Client: Which surface of the target, a DUF4313 domain-containing protein from Roseburia, does my nanobody cover?

The target is MNEEIKVIKDDRGVEYKCLTYTSHFTGETDVAFDIQQYMNNGNMYIGLGCNEEGYLEPFADLTVNLGDTTPNYCAYVDTNNLPDAETFIADNELGTFTGFVKRSGYCEYPLYMFNPDKLRELCPDGLAMYEKNKGIVSENKQKNETR

The starting nanobody is EVQLVESGGGLVQAGDSLRLSCTASGRTSSIYAVAWFRQAPGKEREFVSVIRLRTLPTDYADSVRGRFSISADSAKNTVYLQMNSLKPEDTAVYYCAVDTTFSRGLSRSEEYYDHWGQGTQVTVSS

Folding the sequences together gives this model.
Amino acid sequence: MNEEIKVIKDDRGVEYKCLTYTSHFTGETDVAFDIQQYMNNGNMYIGLGCNEEGYLEPFADLTVNLGDTTPNYCAYVDTNNLPDAETFIADNELGTFTGFVKRSGYCEYPLYMFNPDKLRELCPDGLAMYEKNKGIVSENKQKNETR
Amino acid sequence: EVQLVESGGGLVQAGDSLRLSCTASGRTSSIYAVAWFRQAPGKEREFVSVIRLRTLPTDYADSVRGRFSISADSAKNTVYLQMNSLKPEDTAVYYCAVDTTFSRGLSRSEEYYDHWGQGTQVTVSS
Repeated sequence: MNEEIKVIKDDRGVEYKCLTYTSHFTGETDVAFDIQQYMNNGNMYIGLGCNEEGYLEPFADLTVNLGDTTPNYCAYVDTNNLPDAETFIADNELGTFTGFVKRSGYCEYPLYMFNPDKLRELCPDGLAMYEKNKGIVSENKQKNETR
Repeated sequence: EVQLVESGGGLVQAGDSLRLSCTASGRTSSIYAVAWFRQAPGKEREFVSVIRLRTLPTDYADSVRGRFSISADSAKNTVYLQMNSLKPEDTAVYYCAVDTTFSRGLSRSEEYYDHWGQGTQVTVSS
């Protein structure tokens, strides 16, 4: 196993850390991570992108926003559009199924607690912004500010 | 390739409203954010507003915050800039621009935007 994290590069030379998503339908695809927040409730968004002719294009949204506020680092996983998503999460140690499932329409979506250390490795700027906007303070940080 | 068409500009009086539209065509799946910039004669182009698609967070220049509102209609591949309480200093050519870089947050900087429209003139008279 290569200890270095795999990287994909767009035509502008921007590098994206990636993992391999294995699909029963399309085979293996190297996917980069986009971590953001949904505007309406601040829930974590995780999008997956792949290299298409020198651009990073959407491969799929790993998460789905179902309206209710989720706990920090938790998100509903879009197993409807990504039937291999739970295997992808487990194989890469990205998170743990919480046991909660939410129904929306004709679909059920499992709630996962994502591993912040893995997310930070894959998309450090996105996770840092998520943490800042949620007001999350790392237990390892020193309290250097007196204000 | 991405193509952008602005519309909705015109001549109005101070205090009036206008709504600008930016409609995208072509390779629209790679658009992650849409911004409005404006350029008055003899001035540098300046940031007005931005929206990130999919998750829809927004940002505004301080000079327009509370008066302008950006929104998106993904079904029409269109982003709108609602401009209320217009002032003569809002007079400018308004440009829409798109960021096609994956996994980037919102930015006010022009260098983030790689495709630009031709612009639509907004003129606010007293």

Consultant: Mostly strands, with adjoining loops, where acidic side chains mix with aromatic and aliphatic ones. Every structure and outcome here is computed, not measured. Numbering is sequential along each chain, without an antibody scheme. Swapped residues are the binder's, and the partners they touch are the target's. Each round is compared with the parent, the best design so far.

Client: In CDR3, Thr101 hydrogen-bonds to Arg12, while Ser103 bonds to the Phe33 backbone and rests on Asp34. Would Thr101→Met/Ser103→Ala raise or lower binding?

Consultant: Raise it, the model predicts, so this becomes the parent. Met101 lies against Arg12 and Val14, and Ala103 still meets Asp34. Added nonpolar contact may outweigh the lost hydrogen bonds.

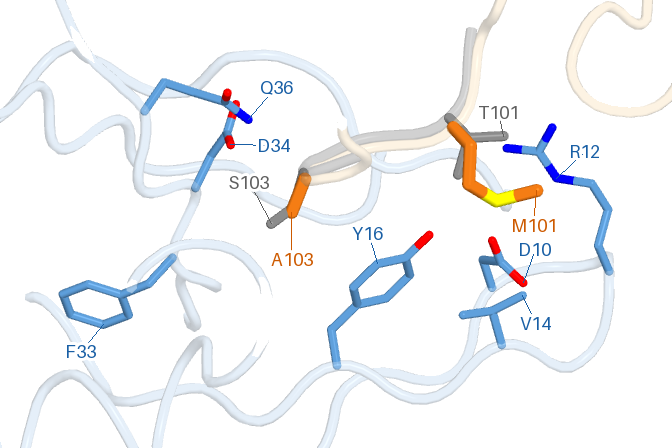
Thr101→Met/Ser103→Ala near target Arg12, Val14 and Asp34, with old side chains gray, new ones orange and target residues blue. These views use one predicted model apiece and draw its polar contacts as dashes; the text counts only contacts that most of the models share.

Client: Ser29 in CDR1 hydrogen-bonds to Glu57, and Met101 covers Arg12 and Val14. How does Ser29→Leu/Met101→Ile affect complex formation?

Consultant: It is predicted to be disfavoured. Leu29 finds no lasting partner, and branched Ile101 trades Arg12 for Tyr16. Either loss could be responsible.

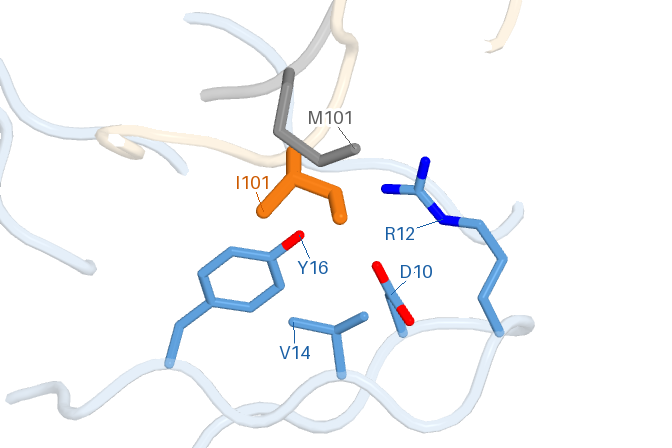
Met101→Ile beside target Arg12, Val14 and Tyr16.

Client: Thr55 in CDR2 touches Gln37, Tyr38 and Tyr45 and pairs backbones with Met39. Phe102 nestles among Tyr16, Ala32, Phe33, Asp34, Leu48, Gly49 and Leu56. Would Thr55→Met/Phe102→Trp lose grip?

Consultant: Yes, the predicted grip loosens sharply, and no reliable pose emerges. Tryptophan may overfill that pocket, though methionine could share the blame.

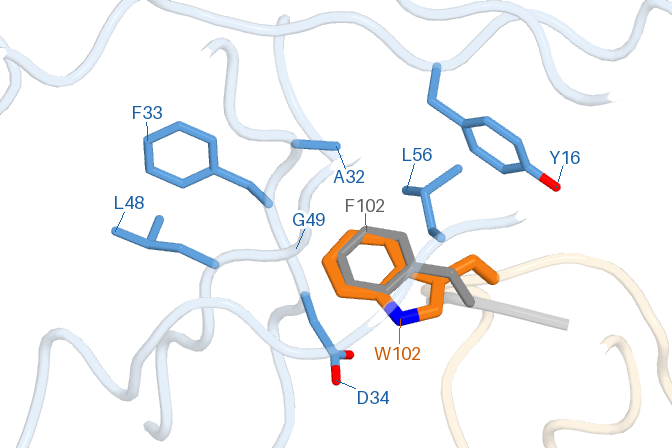
Phe102→Trp among target Tyr16, Phe33, Leu48 and Leu56.

Client: Is Ser29→Asp/Thr55→Ile bad news, given those contacts with Glu57 and the Tyr38 patch?

Consultant: Very bad news in the prediction, which cannot place the binder confidently. Asp29 would put a negative charge beside Glu57, a plausible cause, though this round cannot separate the swaps.

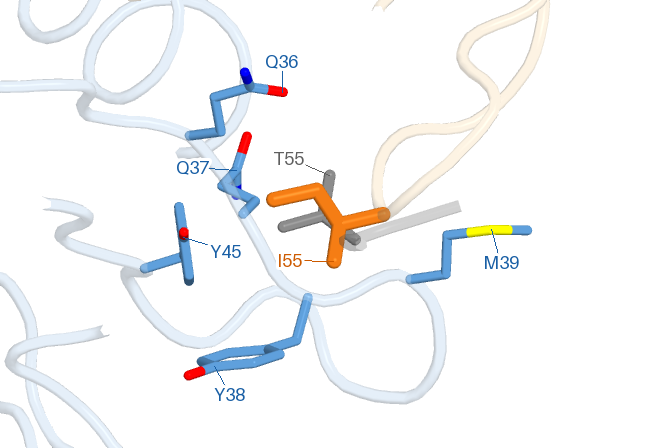
Thr55→Ile near target Tyr38, Met39 and Tyr45.

Client: Thr100 hydrogen-bonds to Arg12 through both backbone and side chain, next to Met101. Does Thr100→Ser/Met101→Ser strengthen the hold?

Consultant: No, modelled binding weakens. Ser101 bonds to Arg12, but Ser100 only grazes it. Methionine's nonpolar cover is gone too, which a hydrogen bond probably cannot replace.

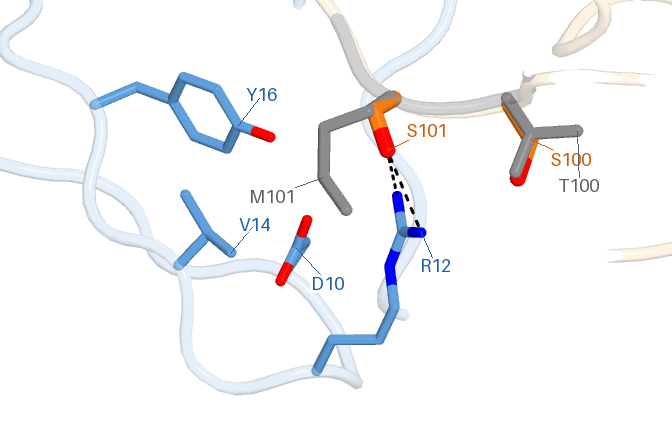
Thr100→Ser/Met101→Ser beside target Arg12 and Val14.

Client: Ser29 bonds to Glu57, and Ala103 rests on Asp34. Which way would Ser29→Thr/Ala103→Gly move binding?

Consultant: Down, the model suggests. Thr29 keeps the bond, while Gly103 merely brushes Phe33, Asp34 and Cys123. Losing the methyl may cost packing and loosen the loop.

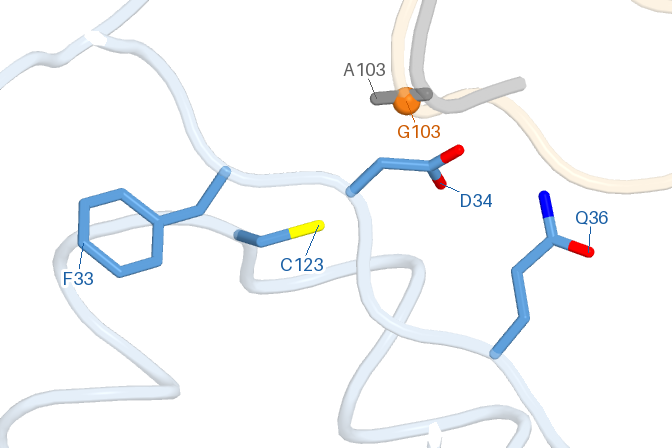
Ala103→Gly near target Phe33, Asp34 and Cys123.

Client: With Thr100 on Arg12 and Phe102 in its pocket, what does Thr100→Val/Phe102→Ala do to complex formation?

Consultant: It is predicted to be strongly disfavoured, with no dependable pose. Valine lacks the hydroxyl, and alanine would presumably leave the pocket largely empty.

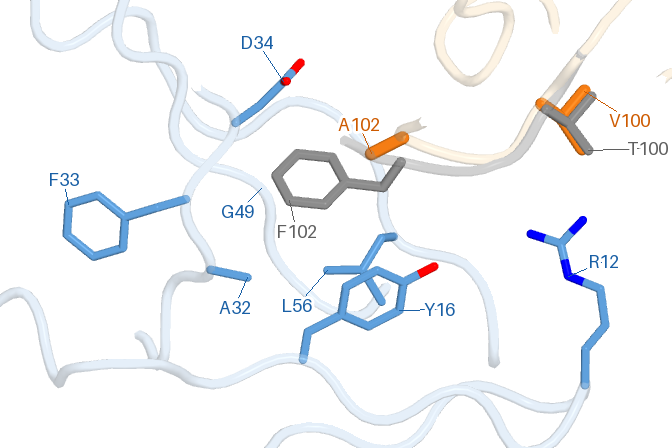
Thr100→Val/Phe102→Ala laid onto the parent's pose, near target Arg12, Tyr16 and Phe33.

Client: Thr58 only skims Met39, and Arg104 only skims Gln36. Would Thr58→Leu/Arg104→Phe loosen the grip?

Consultant: Yes, greatly in the prediction, and the pose becomes uncertain. Such faint contacts don't explain it.

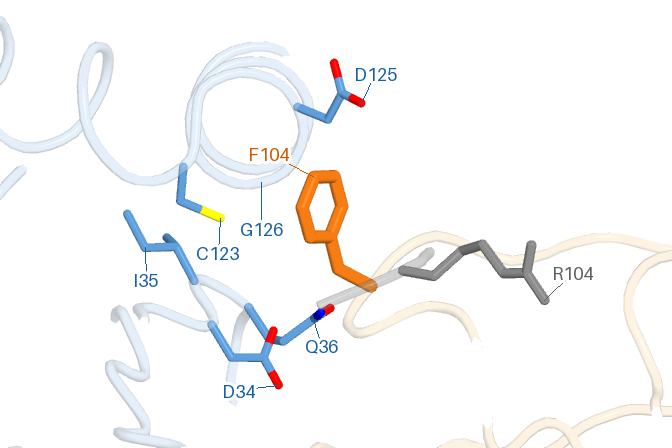
Arg104→Phe laid onto the parent's pose, near target Asp34, Gln36 and Asp125.

Client: Ser30 hardly reaches Glu57, and binder Leu56 hardly reaches Met39. Is Ser30→Arg/Leu56→Gly bad news?

Consultant: No, it is predicted good news, and the new parent. Arg30 forms a salt bridge with Glu57, bonds to the Glu52 backbone and lies on Tyr55. Gly56 stays marginal. A long cation suits this acidic patch and probably drives the gain, though it is not tested alone.

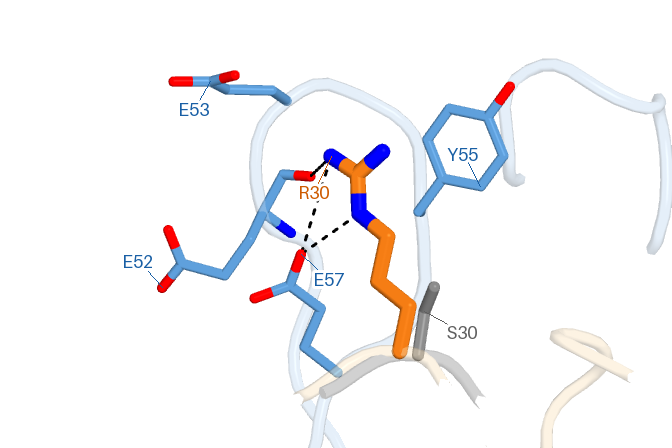
Ser30→Arg beside target Glu52, Tyr55 and Glu57.

Client: Pro57 leans on Met39, and Thr100 holds Arg12. Does Pro57→Leu/Thr100→Leu strengthen binding?

Consultant: No, computed binding falls. Leu57 still meets Met39, but Leu100 touches Tyr55 instead of Arg12. Binder Arg104 also comes near Arg12, so lost hydrogen bonds and repulsion may both matter.

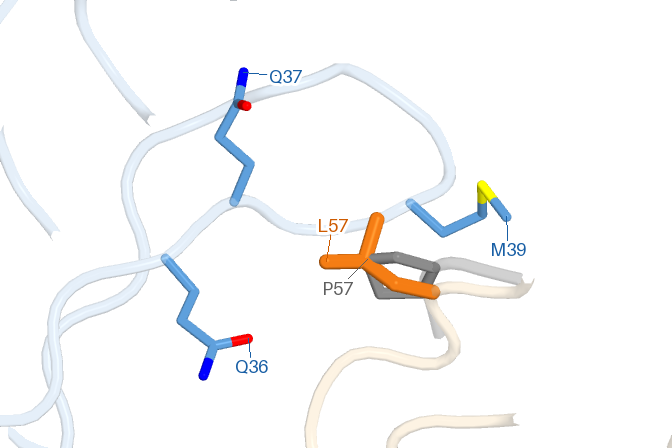
Pro57→Leu near target Gln37 and Met39.

Client: Thr55 sits against Gln37, Tyr38, Met39 and Tyr45, while Gly56 grazes Met39. Would Thr55→Ser/Gly56→Ser raise or lower binding?

Consultant: Lower it, by prediction. Ser55 keeps the backbone pairing and both tyrosines but loses Gln37, and Ser56 adds little. The missing methyl or glycine's lost flexibility could explain it.

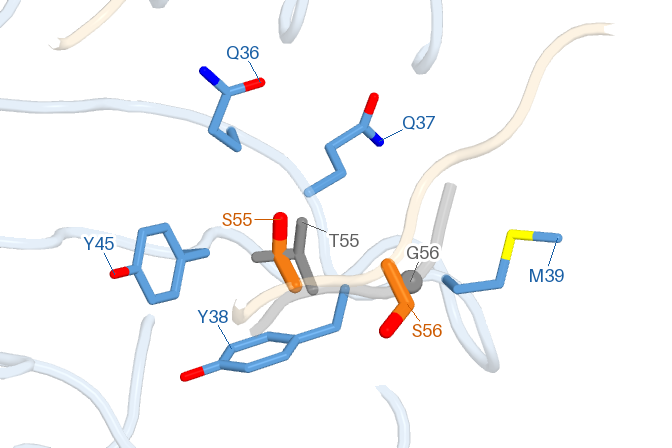
Thr55→Ser/Gly56→Ser near target Gln37, Tyr38, Met39 and Tyr45.

Client: Thr55 has those same partners, and Gly105 in CDR3 has no steady one. What about complex formation with Thr55→Ile/Gly105→Leu?

Consultant: It is predicted to be favoured, making this the parent. Leu105 reaches helical Asp125 and Met129, plausibly burying fresh surface. Ile55 keeps Met39 and the tyrosines, exchanging Gln37 for Gln36, which binder Arg52 releases. With isoleucine tolerated here, Asp29 looks the likelier cause of the earlier collapse.

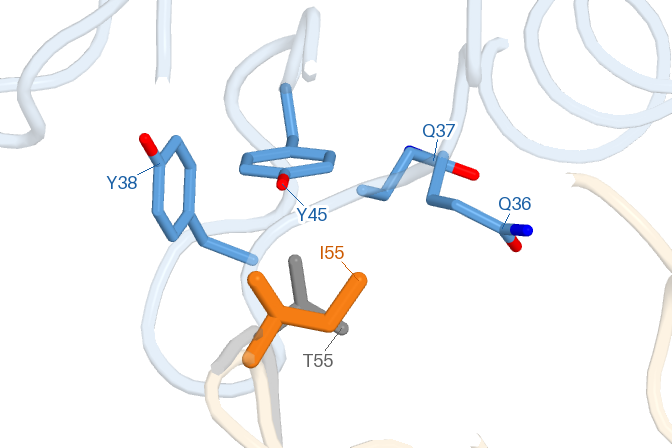
Thr55→Ile beside target Gln36, Tyr38 and Tyr45.

Client: Arg54 forms a salt bridge with Asp61, and Leu105 lies on Asp125 and Met129. Would Arg54→Ile/Leu105→Pro lose grip?

Consultant: Yes, the modelled grip is far looser. Ile54 scarcely meets Asp61, and Pro105 leaves the helix. Two contacts vanish together, and proline may also distort the loop.

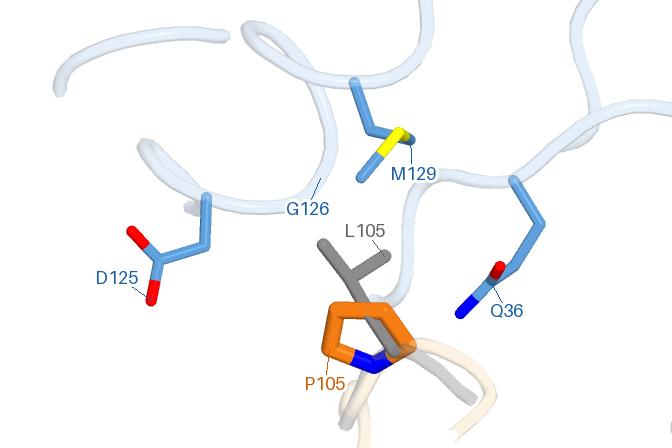
Leu105→Pro near target Asp125, Gly126 and Met129.

Client: Ile55 sits by Gln36 and the tyrosines, and Leu105 on the helix. Is Ile55→Thr/Leu105→Gln bad news?

Consultant: Neither good nor bad, the model suggests, so the parent stays. Thr55 regains Gln37, binder Arg52 recovers Gln36, and Gln105 still touches Met129. This variant differs from the previous parent only by glutamine for Gly105, so reaching Met129 seems useful even with a polar side chain.

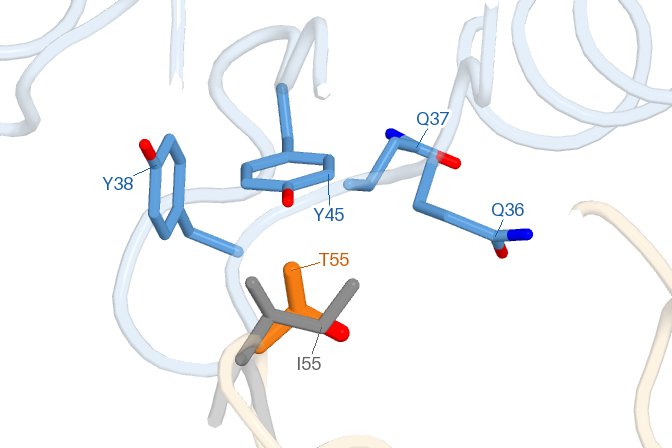
Ile55→Thr beside target Gln37, Tyr38 and Tyr45.

Client: Tyr32 in CDR1 bonds to the target's Leu56 backbone and rests on Pro58, while Thr100 holds Arg12. Does Tyr32→Met/Thr100→Tyr strengthen the hold?

Consultant: No, predicted binding is much weaker. Met32 keeps only Pro58, Tyr100 just brushes Arg12, and binder Arg30 loses its Glu52 bond. The lost hydrogen bonds probably add up.

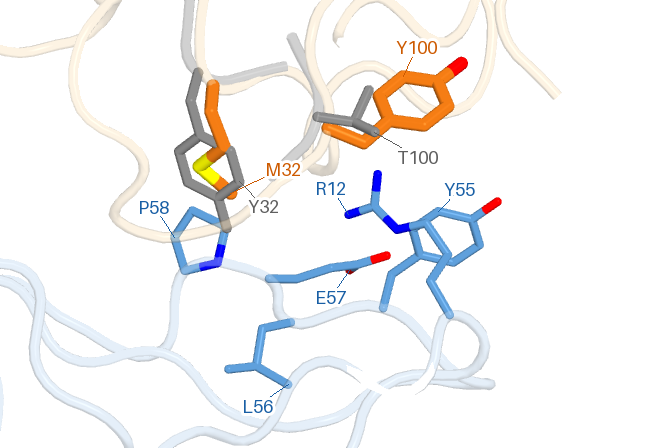
Tyr32→Met/Thr100→Tyr near target Arg12, Leu56 and Pro58.

Client: Phe102 fills its pocket, and Leu105 meets Asp125 and Met129. Would Phe102→Val/Leu105→Gly raise or lower binding?

Consultant: Lower it steeply, the model predicts, with no trustworthy pose. Earlier parents dock with Gly105, so the likely cause is valine being too small for the pocket.

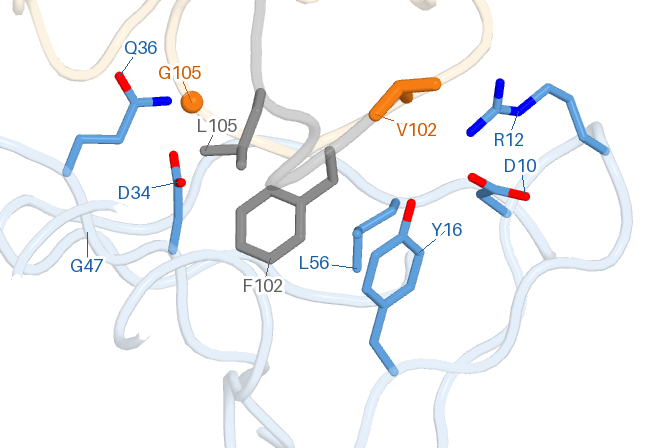
Phe102→Val/Leu105→Gly, with target Tyr16, Asp34, Gln36 and Leu56.

Client: Which design comes out best?

Consultant: The one carrying Ser30→Arg/Thr55→Ile/Leu56→Gly/Thr101→Met/Ser103→Ala/Gly105→Leu. It is predicted to bind far better than the start, with a confident interface.

Its sequence is EVQLVESGGGLVQAGDSLRLSCTASGRTSRIYAVAWFRQAPGKEREFVSVIRLRIGPTDYADSVRGRFSISADSAKNTVYLQMNSLKPEDTAVYYCAVDTMFARLLSRSEEYYDHWGQGTQVTVSS

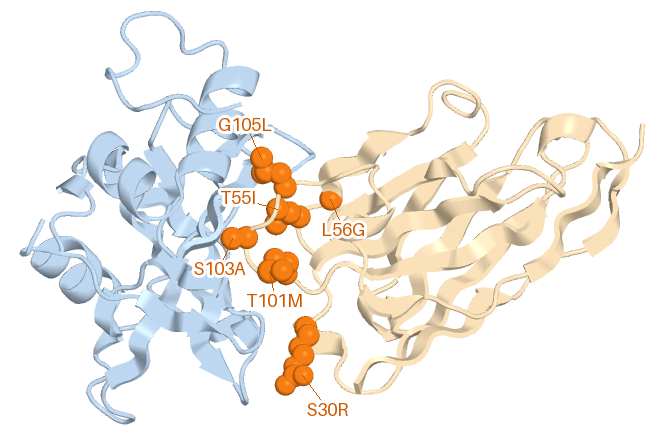
The whole final complex, with the target pale blue, the binder pale orange and side chains changed from the start as orange spheres.

Client: What does this target want from a binder?

Consultant: The predictions favour Phe102 in the pocket by target Tyr16 and Phe33, flanked by Thr100 bonding to Arg12, Met101 covering Val14 and Ala103 against Asp34. They favour cations facing the target's acids: Arg30 at Glu57, Arg52 at Asp34 and Arg54 at Asp61. Binder Ser29 and Tyr32 supply hydrogen bonds, and Asp114 pairs with target Arg12. Position 55 suits threonine or isoleucine, and 105 suits leucine or glutamine reaching target Met129.

They argue against resizing Phe102, replacing Thr100, an acid at 29, proline at 105 and bulky nonpolar residues at 58 and 104 together. Since swaps come in pairs, each single-position preference remains an inference.